Binder design against a CheY-like response regulator receiver domain

The target is a CheY-like response regulator receiver domain protein from Novosphingobium.

Target sequence: MLYSADRCGNPVPVALPGAPTPRKGLIMRVLLVEDEPLLAMLLEENLVDLGHEPVGAAATVAQAMALIKEIDVDCALLDYSLGGADTSVPVARHLIHAGVPFCYLSGHSSLDDQVDAPRAPMLAKPVNTSALVQALENMDRLRLRANCRSGQGLQA

Starting minibinder: SREEELREMRQRRAERIARRFGRRMREEREASGLSPEELEERFKSVLRQLRAYDDALEQAFRDFLRNQ

Backbone model:
Amino acid sequence: MLYSADRCGNPVPVALPGAPTPRKGLIMRVLLVEDEPLLAMLLEENLVDLGHEPVGAAATVAQAMALIKEIDVDCALLDYSLGGADTSVPVARHLIHAGVPFCYLSGHSSLDDQVDAPRAPMLAKPVNTSALVQALENMDRLRLRANCRSGQGLQA
Amino acid sequence: SREEELREMRQRRAERIARRFGRRMREEREASGLSPEELEERFKSVLRQLRAYDDALEQAFRDFLRNQ
């Protein structure tokens, strides 16, 4: 695979000469945190249709943290509520520290009650494909901006 | 042709959904003990969360109910 440099000098894959030019950017490895297994399966199928790679679906914080330790994750979709009183907030905190962008899925604006919840875009349920596409594109942009900073973080 | 490529993509998707969905629904029925009517309500609830109409998914669910 040939590489080119992006704006920050990071290597990125490029299409080989003579091959069809991809219409999308890089395939993102997407973590899904969702406690309803049928919904998780359907969201994974939508990710594949959109050209991305679902790297796992976790129903609990513990499962999500285990996956993050074993697999590189480029972005995540986090259902806010994970059954009972549990939420995905601990996963969201970890992703913030790891520099991994994410988006919440929520049926309502329940995040307004969380003092400590990390800020992130929210996709209202019911989730439609165009909203999911937009969320994925935004996370890809955020991922590229984080790579450009490379830990320096400050602008003049 | 482009039409043949899209038709093949839809067919592969439908086959993948039929395989995964059937296995998942059996697992959920065994774990929950839900009746066919309760499983149908759960499936409709999931579809409402996606604001999606999906012929392959509906066909897979009908096939699951037929095989009960």

All structures and effects described here come from computation, and none has been measured in an experiment.

1. Q: The binder's L50 rests against the target's L39, L42 and L43. What does the mutation L to K at position 50 do? A: It is predicted to diminish binding, and the starting design remains the incumbent. The variant has no reliable placement on the target, probably because a charged side chain is costly to bury among leucines.

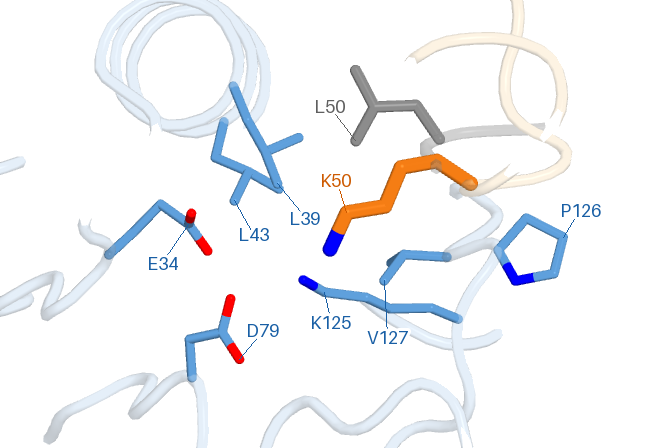
L to K at position 50, overlaid on the earlier pose near target L39, L43 and V127, with the old side chain gray, the new one orange and target residues blue. Each close-up shows one of several predicted models, with close polar atoms joined by dashes; a bond that most other predictions lack is treated as absent in the text.

2. Q: Binder E28 lies against target P37. How does E to I at position 28 fare? A: Predicted binding diminishes, so E28 stays. The isoleucine reaches both P37 and L38, but binder R24 leaves those residues and forms a salt bridge with target E44. The new hydrophobic contact may simply come at a neighbor's expense.

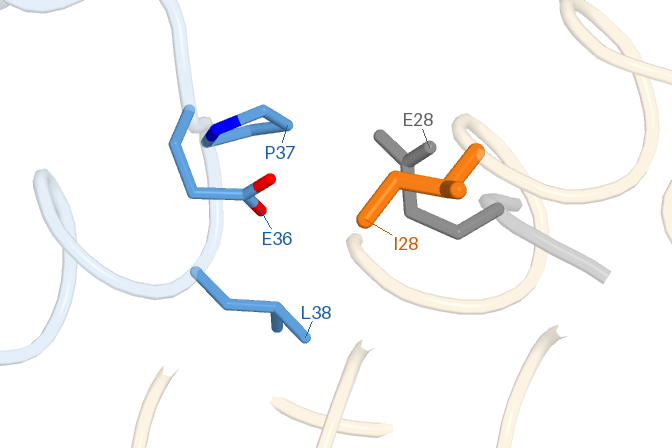
E to I at position 28, beside target E36, P37 and L38.

3. Q: Binder F21 touches target M41. What follows from adding a hydroxyl, with F to Y at position 21? A: The mutation is predicted to diminish binding and is dropped. No dependable model of the complex emerges, so contacts cannot explain the result, though a hydroxyl may be unwelcome in these nonpolar surroundings.

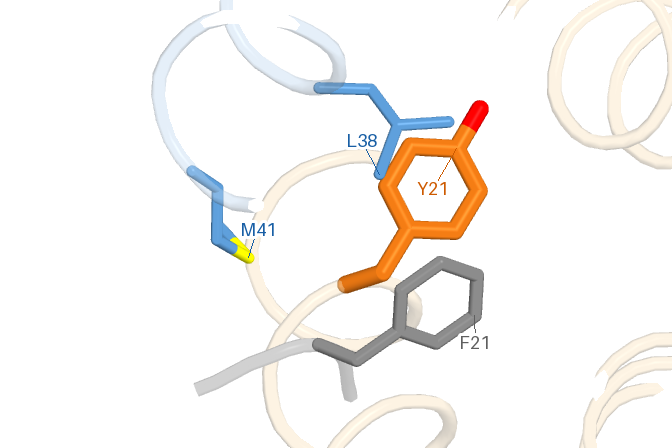
F to Y at position 21, with target L38 and M41.

4. Q: Binder F43 has no consistent contact with the target. What about the same substitution here, F to Y at position 43? A: This one is predicted to boost binding and becomes the incumbent. The binder shifts, with Y43 meeting target E36 and L38, I17 and F21 reaching target L42, and R48 reaching target P126. Some contacts go, including binder Q49's hydrogen bond to target K125. The benefit may owe as much to the new seating as to the tyrosine itself.

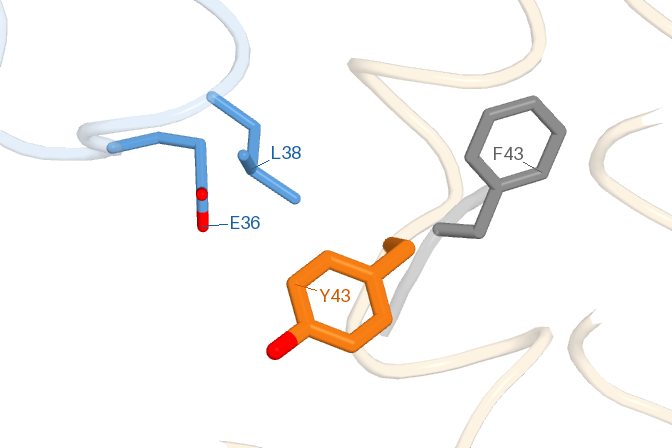
F to Y at position 43, with the old binder overlaid on the new pose near target E36 and L38.

5. Q: Binder Q49 touches target L39, L42, P126 and V127, and hydrogen-bonds to the V127 backbone. What comes of T in its place, Q to T at position 49? A: Binding is expected to diminish, and the incumbent stands. The pose moves again, leaving T49 against target L38 alone. Threonine is probably too short to reach the loop that glutamine held.

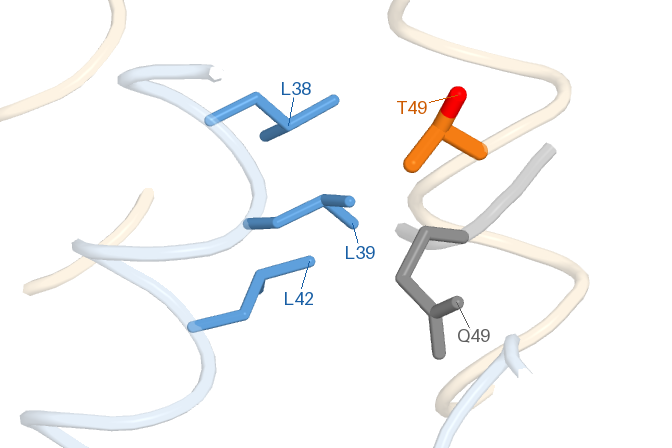
Q to T at position 49, with the old binder overlaid on the new pose near target L38, L39 and L42.

6. Q: Binder M9 makes no lasting target contact, R13 forms a salt bridge with target D49, and V46 sits on target E36, L38 and L39. What if we combine M to R at position 9, R to V at position 13 and V to G at position 46? A: Together they are predicted to boost binding, and all three are carried forward. R9 grazes target D49, V13 lies on target E45, and G46 only brushes E36 and L38. Binder I17 picks up target M41 and E45. R9 may partly replace the charge lost near D49, but no single mutation can be credited.

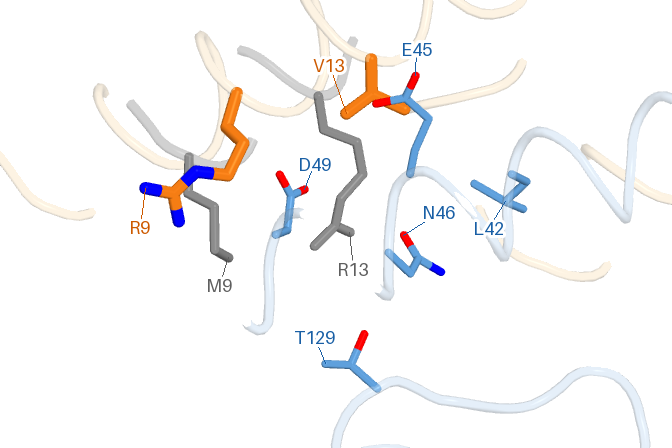
R to V at position 13 and M to R at position 9, near target E45, N46 and D49.

7. Q: Binder F61, on the third helix, touches target L38. Where does F to I at position 61 lead? A: To a predicted boost in binding, and a new incumbent. I61 has no regular contact with the target, while binder L47 now settles against L38. Removing the ring may let the second helix fit better, although other contacts fade and the explanation is uncertain.

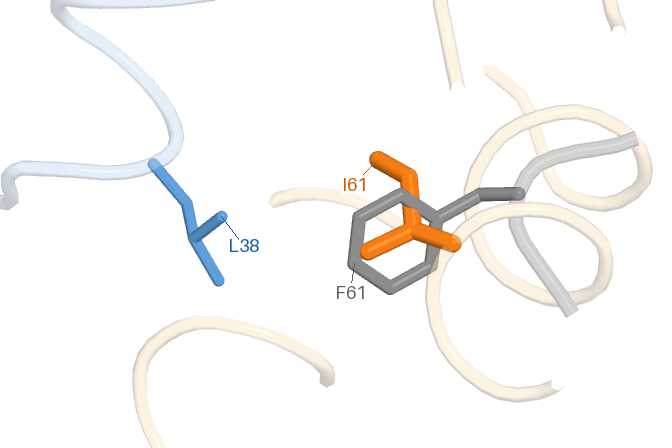
F to I at position 61, with target L38.

8. Q: Binder L57 only skims target L42. What is the effect of L to Q at position 57? A: It is predicted to diminish binding sharply, so leucine stays. Q57 makes faint contact with target L42 and N46, which hardly explains so large an effect. Perhaps the leucine helps hold the binder's own helices together.

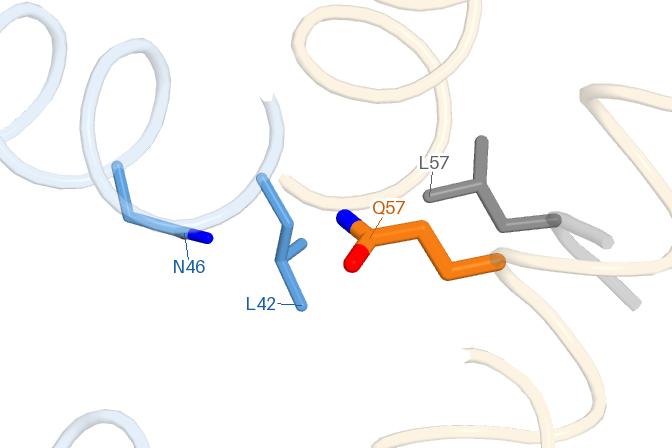
L to Q at position 57, near target L42 and N46.

9. Q: Binder F21 touches target L38 and M41, Q49 touches target L39, and Y53 spans target L39, L42, P126 and V127. How do F to Y at position 21, Q to D at position 49 and Y to E at position 53 fare together? A: Predicted binding diminishes greatly, and the set is discarded. Y21 keeps the same partners, but D49 scarcely reaches L39 and E53 retains only a light touch on P126 and V127. Two carboxylates probably suit this hydrophobic surface poorly, though the trial cannot apportion blame.

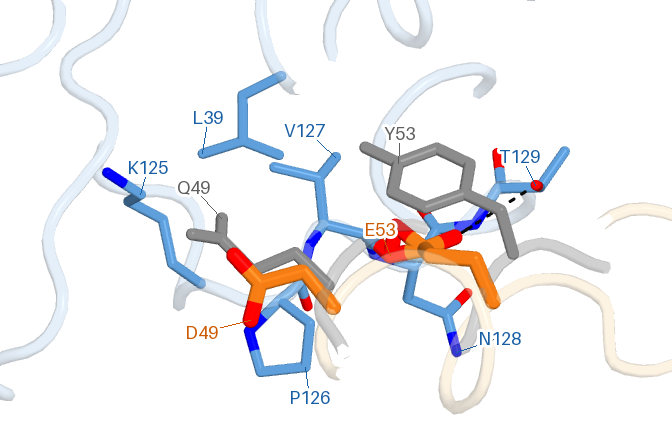
Y to E at position 53 and Q to D at position 49, with the old binder overlaid on the new pose near target L39, K125, P126 and V127.

10. Q: Binder I17 lies on target M41 and E45, R24 on target P37, and A52 lightly on target P126. What happens with I to A at position 17, R to H at position 24 and A to G at position 52? A: The trio is predicted to diminish binding by a wide margin, and the incumbent holds. A17 now meets target L42, H24 meets M41, and G52 loses touch. Despite new contacts near the binder's N-terminus, its L47, L50 and Y53 lose target L38, L42 and L39 respectively. The smaller side chains may collectively unsettle the central packing.

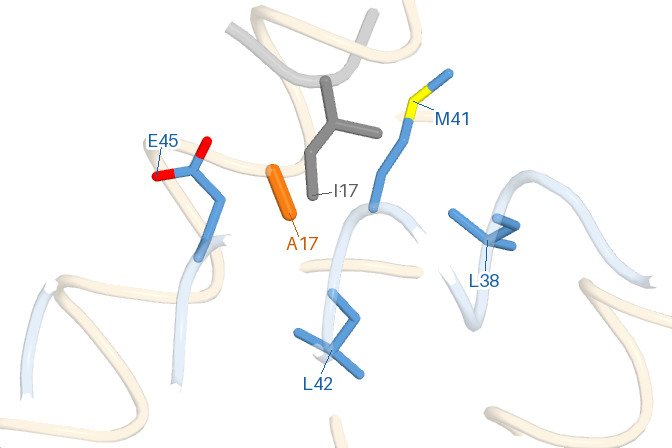
I to A at position 17, among target L38, M41, L42 and E45.

11. Q: In the present incumbent, binder Q49 touches just target L39. What does Q to T at position 49 do in this setting? A: Again it is predicted to diminish binding, and glutamine stays. T49 hardly reaches L39, suggesting that length matters here even without the earlier hydrogen bond.

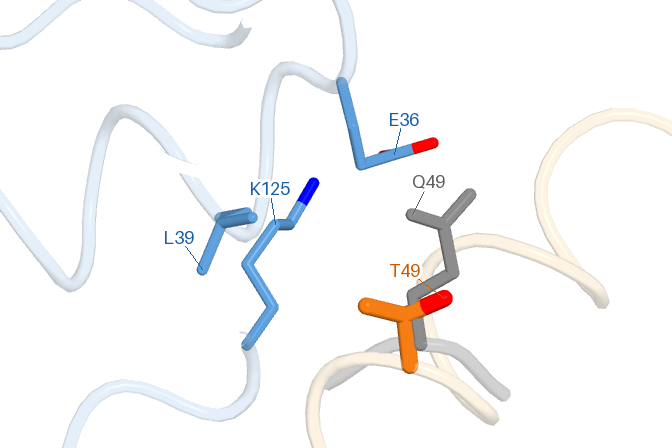
Q to T at position 49, near target E36, L39 and K125.

12. Q: Binder L50 nestles against target L39 and L42. How does an aromatic ring fare, with L to Y at position 50? A: Binding is expected to diminish steeply, so L50 is kept. The model finds no trustworthy arrangement of the complex. Taken with the lysine result, this suggests a site that needs a compact, wholly nonpolar side chain.

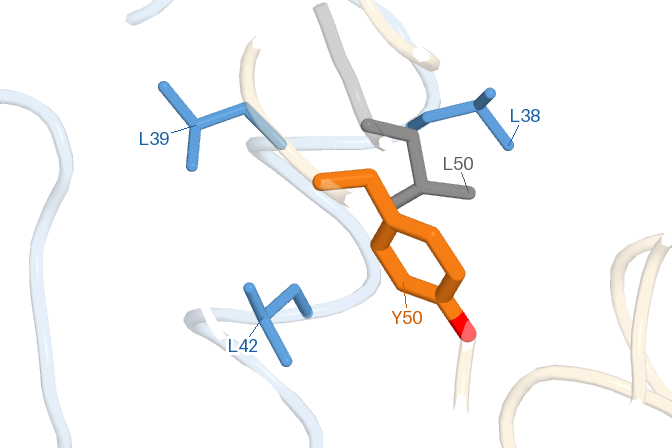
L to Y at position 50, with target L38, L39 and L42.

13. Q: Binder Q49's partner, target L39, is hydrophobic. What, then, of Q to V at position 49? A: The mutation is predicted to diminish binding and is set aside. V49 keeps no stable contact with the target. Like threonine, valine is short and branched near the backbone, so nonpolar character apparently cannot make up for lost reach.

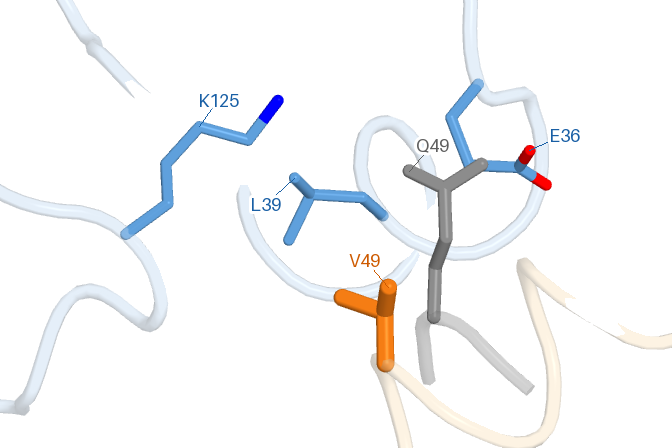
Q to V at position 49, near target E36, L39 and K125.

14. Q: Binder I17 touches target M41 and E45, R20 lies on M41 and forms a salt bridge with target E44, and Y53 covers target L39, L42, P126 and V127. What results from I to L at position 17, R to H at position 20 and Y to N at position 53? A: Predicted binding is heavily diminished, and none is retained. The binder cannot be placed with any certainty. Giving up both a salt bridge partner and a broad ring is a plausible cause, but the effects are not separated.

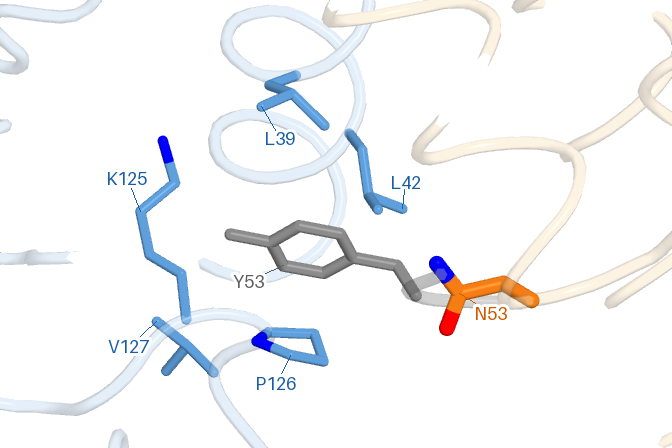
Y to N at position 53, overlaid on the earlier pose near target L39, L42, P126 and V127.

15. Q: Binder Q49, L50 and Y53 all meet target L39; L50 and Y53 also touch L42, and Y53 reaches P126 and V127. How about Q to H at position 49, L to Y at position 50 and Y to L at position 53? A: This combination is predicted to diminish binding severely, leaving the incumbent in place. No convincing binding pose appears. Tyrosine at 50 had that effect alone, so we learn little about the other two mutations.

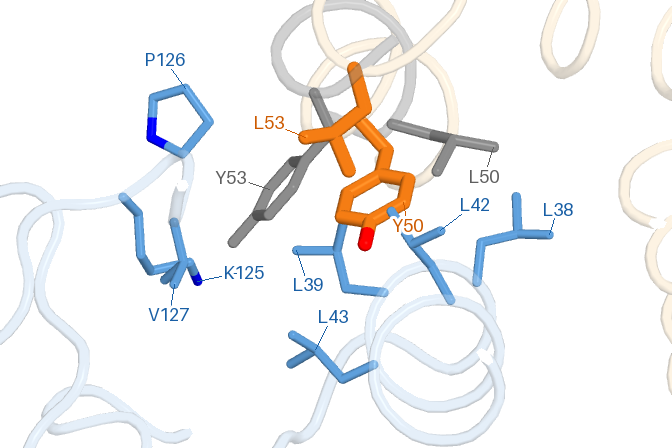
L to Y at position 50 and Y to L at position 53, overlaid on the earlier pose near target L39, L42, P126 and V127.

16. Q: Binder Y53 links the target's helix, at L39 and L42, to its loop, at P126 and V127. What does Y to V at position 53 do by itself? A: It is predicted to diminish binding, and tyrosine stays. V53 holds on to L42 and P126 but loses L39 and V127. Valine has suitable chemistry but probably too little surface to cover the site.

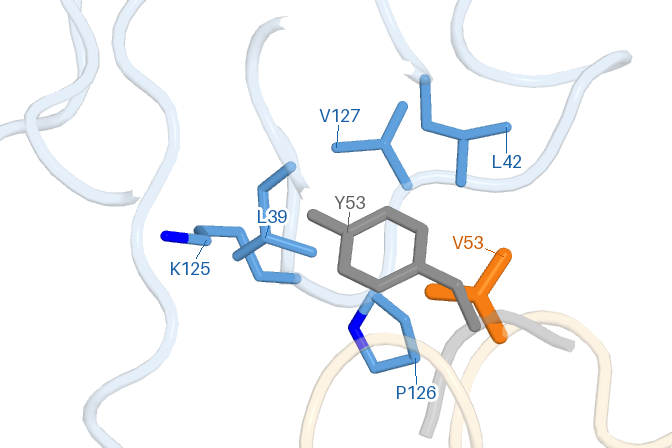
Y to V at position 53, with target L39, L42, P126 and V127.

17. Q: Binder R24 leans on target P37. What do we get from R to Y at position 24? A: Binding is predicted to get a boost, and this variant becomes the incumbent. Y24 touches the same proline, so no new partner accounts for the gain. Aromatic rings often pack well against proline, and tyrosine may fit better than a flexible, charged arginine.

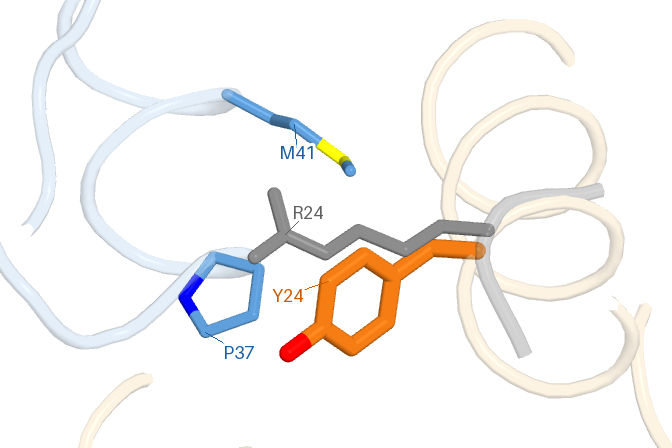
R to Y at position 24, near target P37 and M41.

18. Q: The binder's own L39 has no persistent contact with the target. What does L to V at position 39 bring? A: Diminished binding is predicted, and the incumbent is unchanged. V39 also stays clear of the target, so contacts offer no explanation. Valine is less favorable in helices than leucine and may disturb the binder's fold.

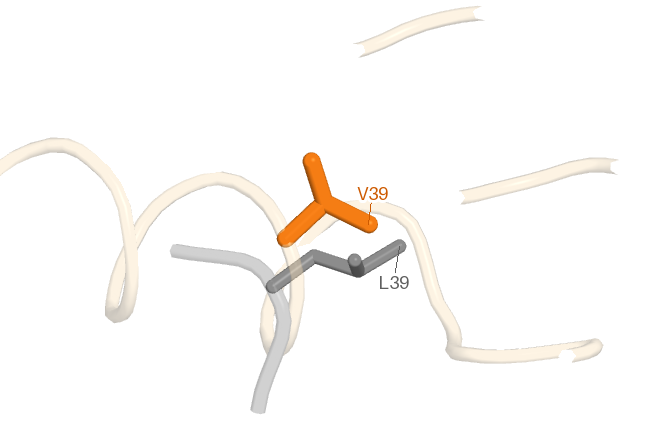
L to V at position 39, with no target residue close enough to be drawn.

The best design overall is the one from trial 17, which carries R9, V13, Y24, Y43, G46 and I61. It is predicted to bind far better than the starting design, and its interface is modelled with confidence.

Final minibinder: SREEELRERRQRVAERIARRFGRYMREEREASGLSPEELEERYKSGLRQLRAYDDALEQAIRDFLRNQ

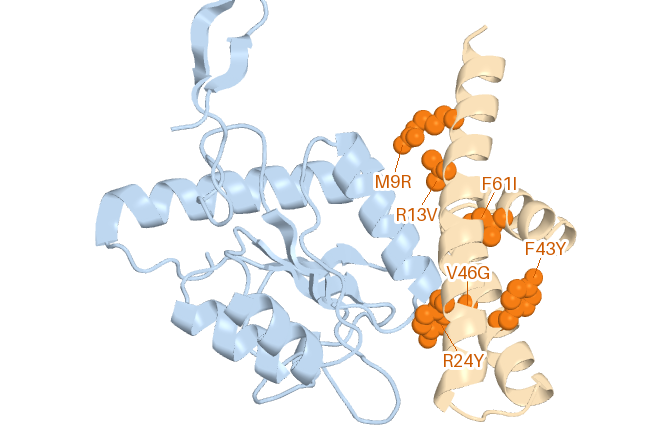
The whole final complex, with the target pale blue, the binder pale orange and side chains that differ from the start as orange spheres.

What does this target want? The predictions favor nonpolar cover for its helical patch of P37, L38, L39, M41 and L42, extending to the loop at P126 and V127. On the binder, that means a compact leucine at 50, a broad tyrosine at 53 linking helix and loop, and the reach of glutamine at 49. Binder I17, F21, L47 and A52 complete the packing, with an aromatic ring at 24 against target P37. Along the acidic edge, binder R20, R16 and R9 form modelled salt bridges with target E44, E45 and D49 respectively.

The predictions disfavor charge or extra bulk at binder position 50, short side chains at 49 and 53, a hydroxyl on F21 and isoleucine at 28. They also favor keeping the binder's L39 and L57, along with Y43 and I61, although these make little or no direct contact with the target by the end.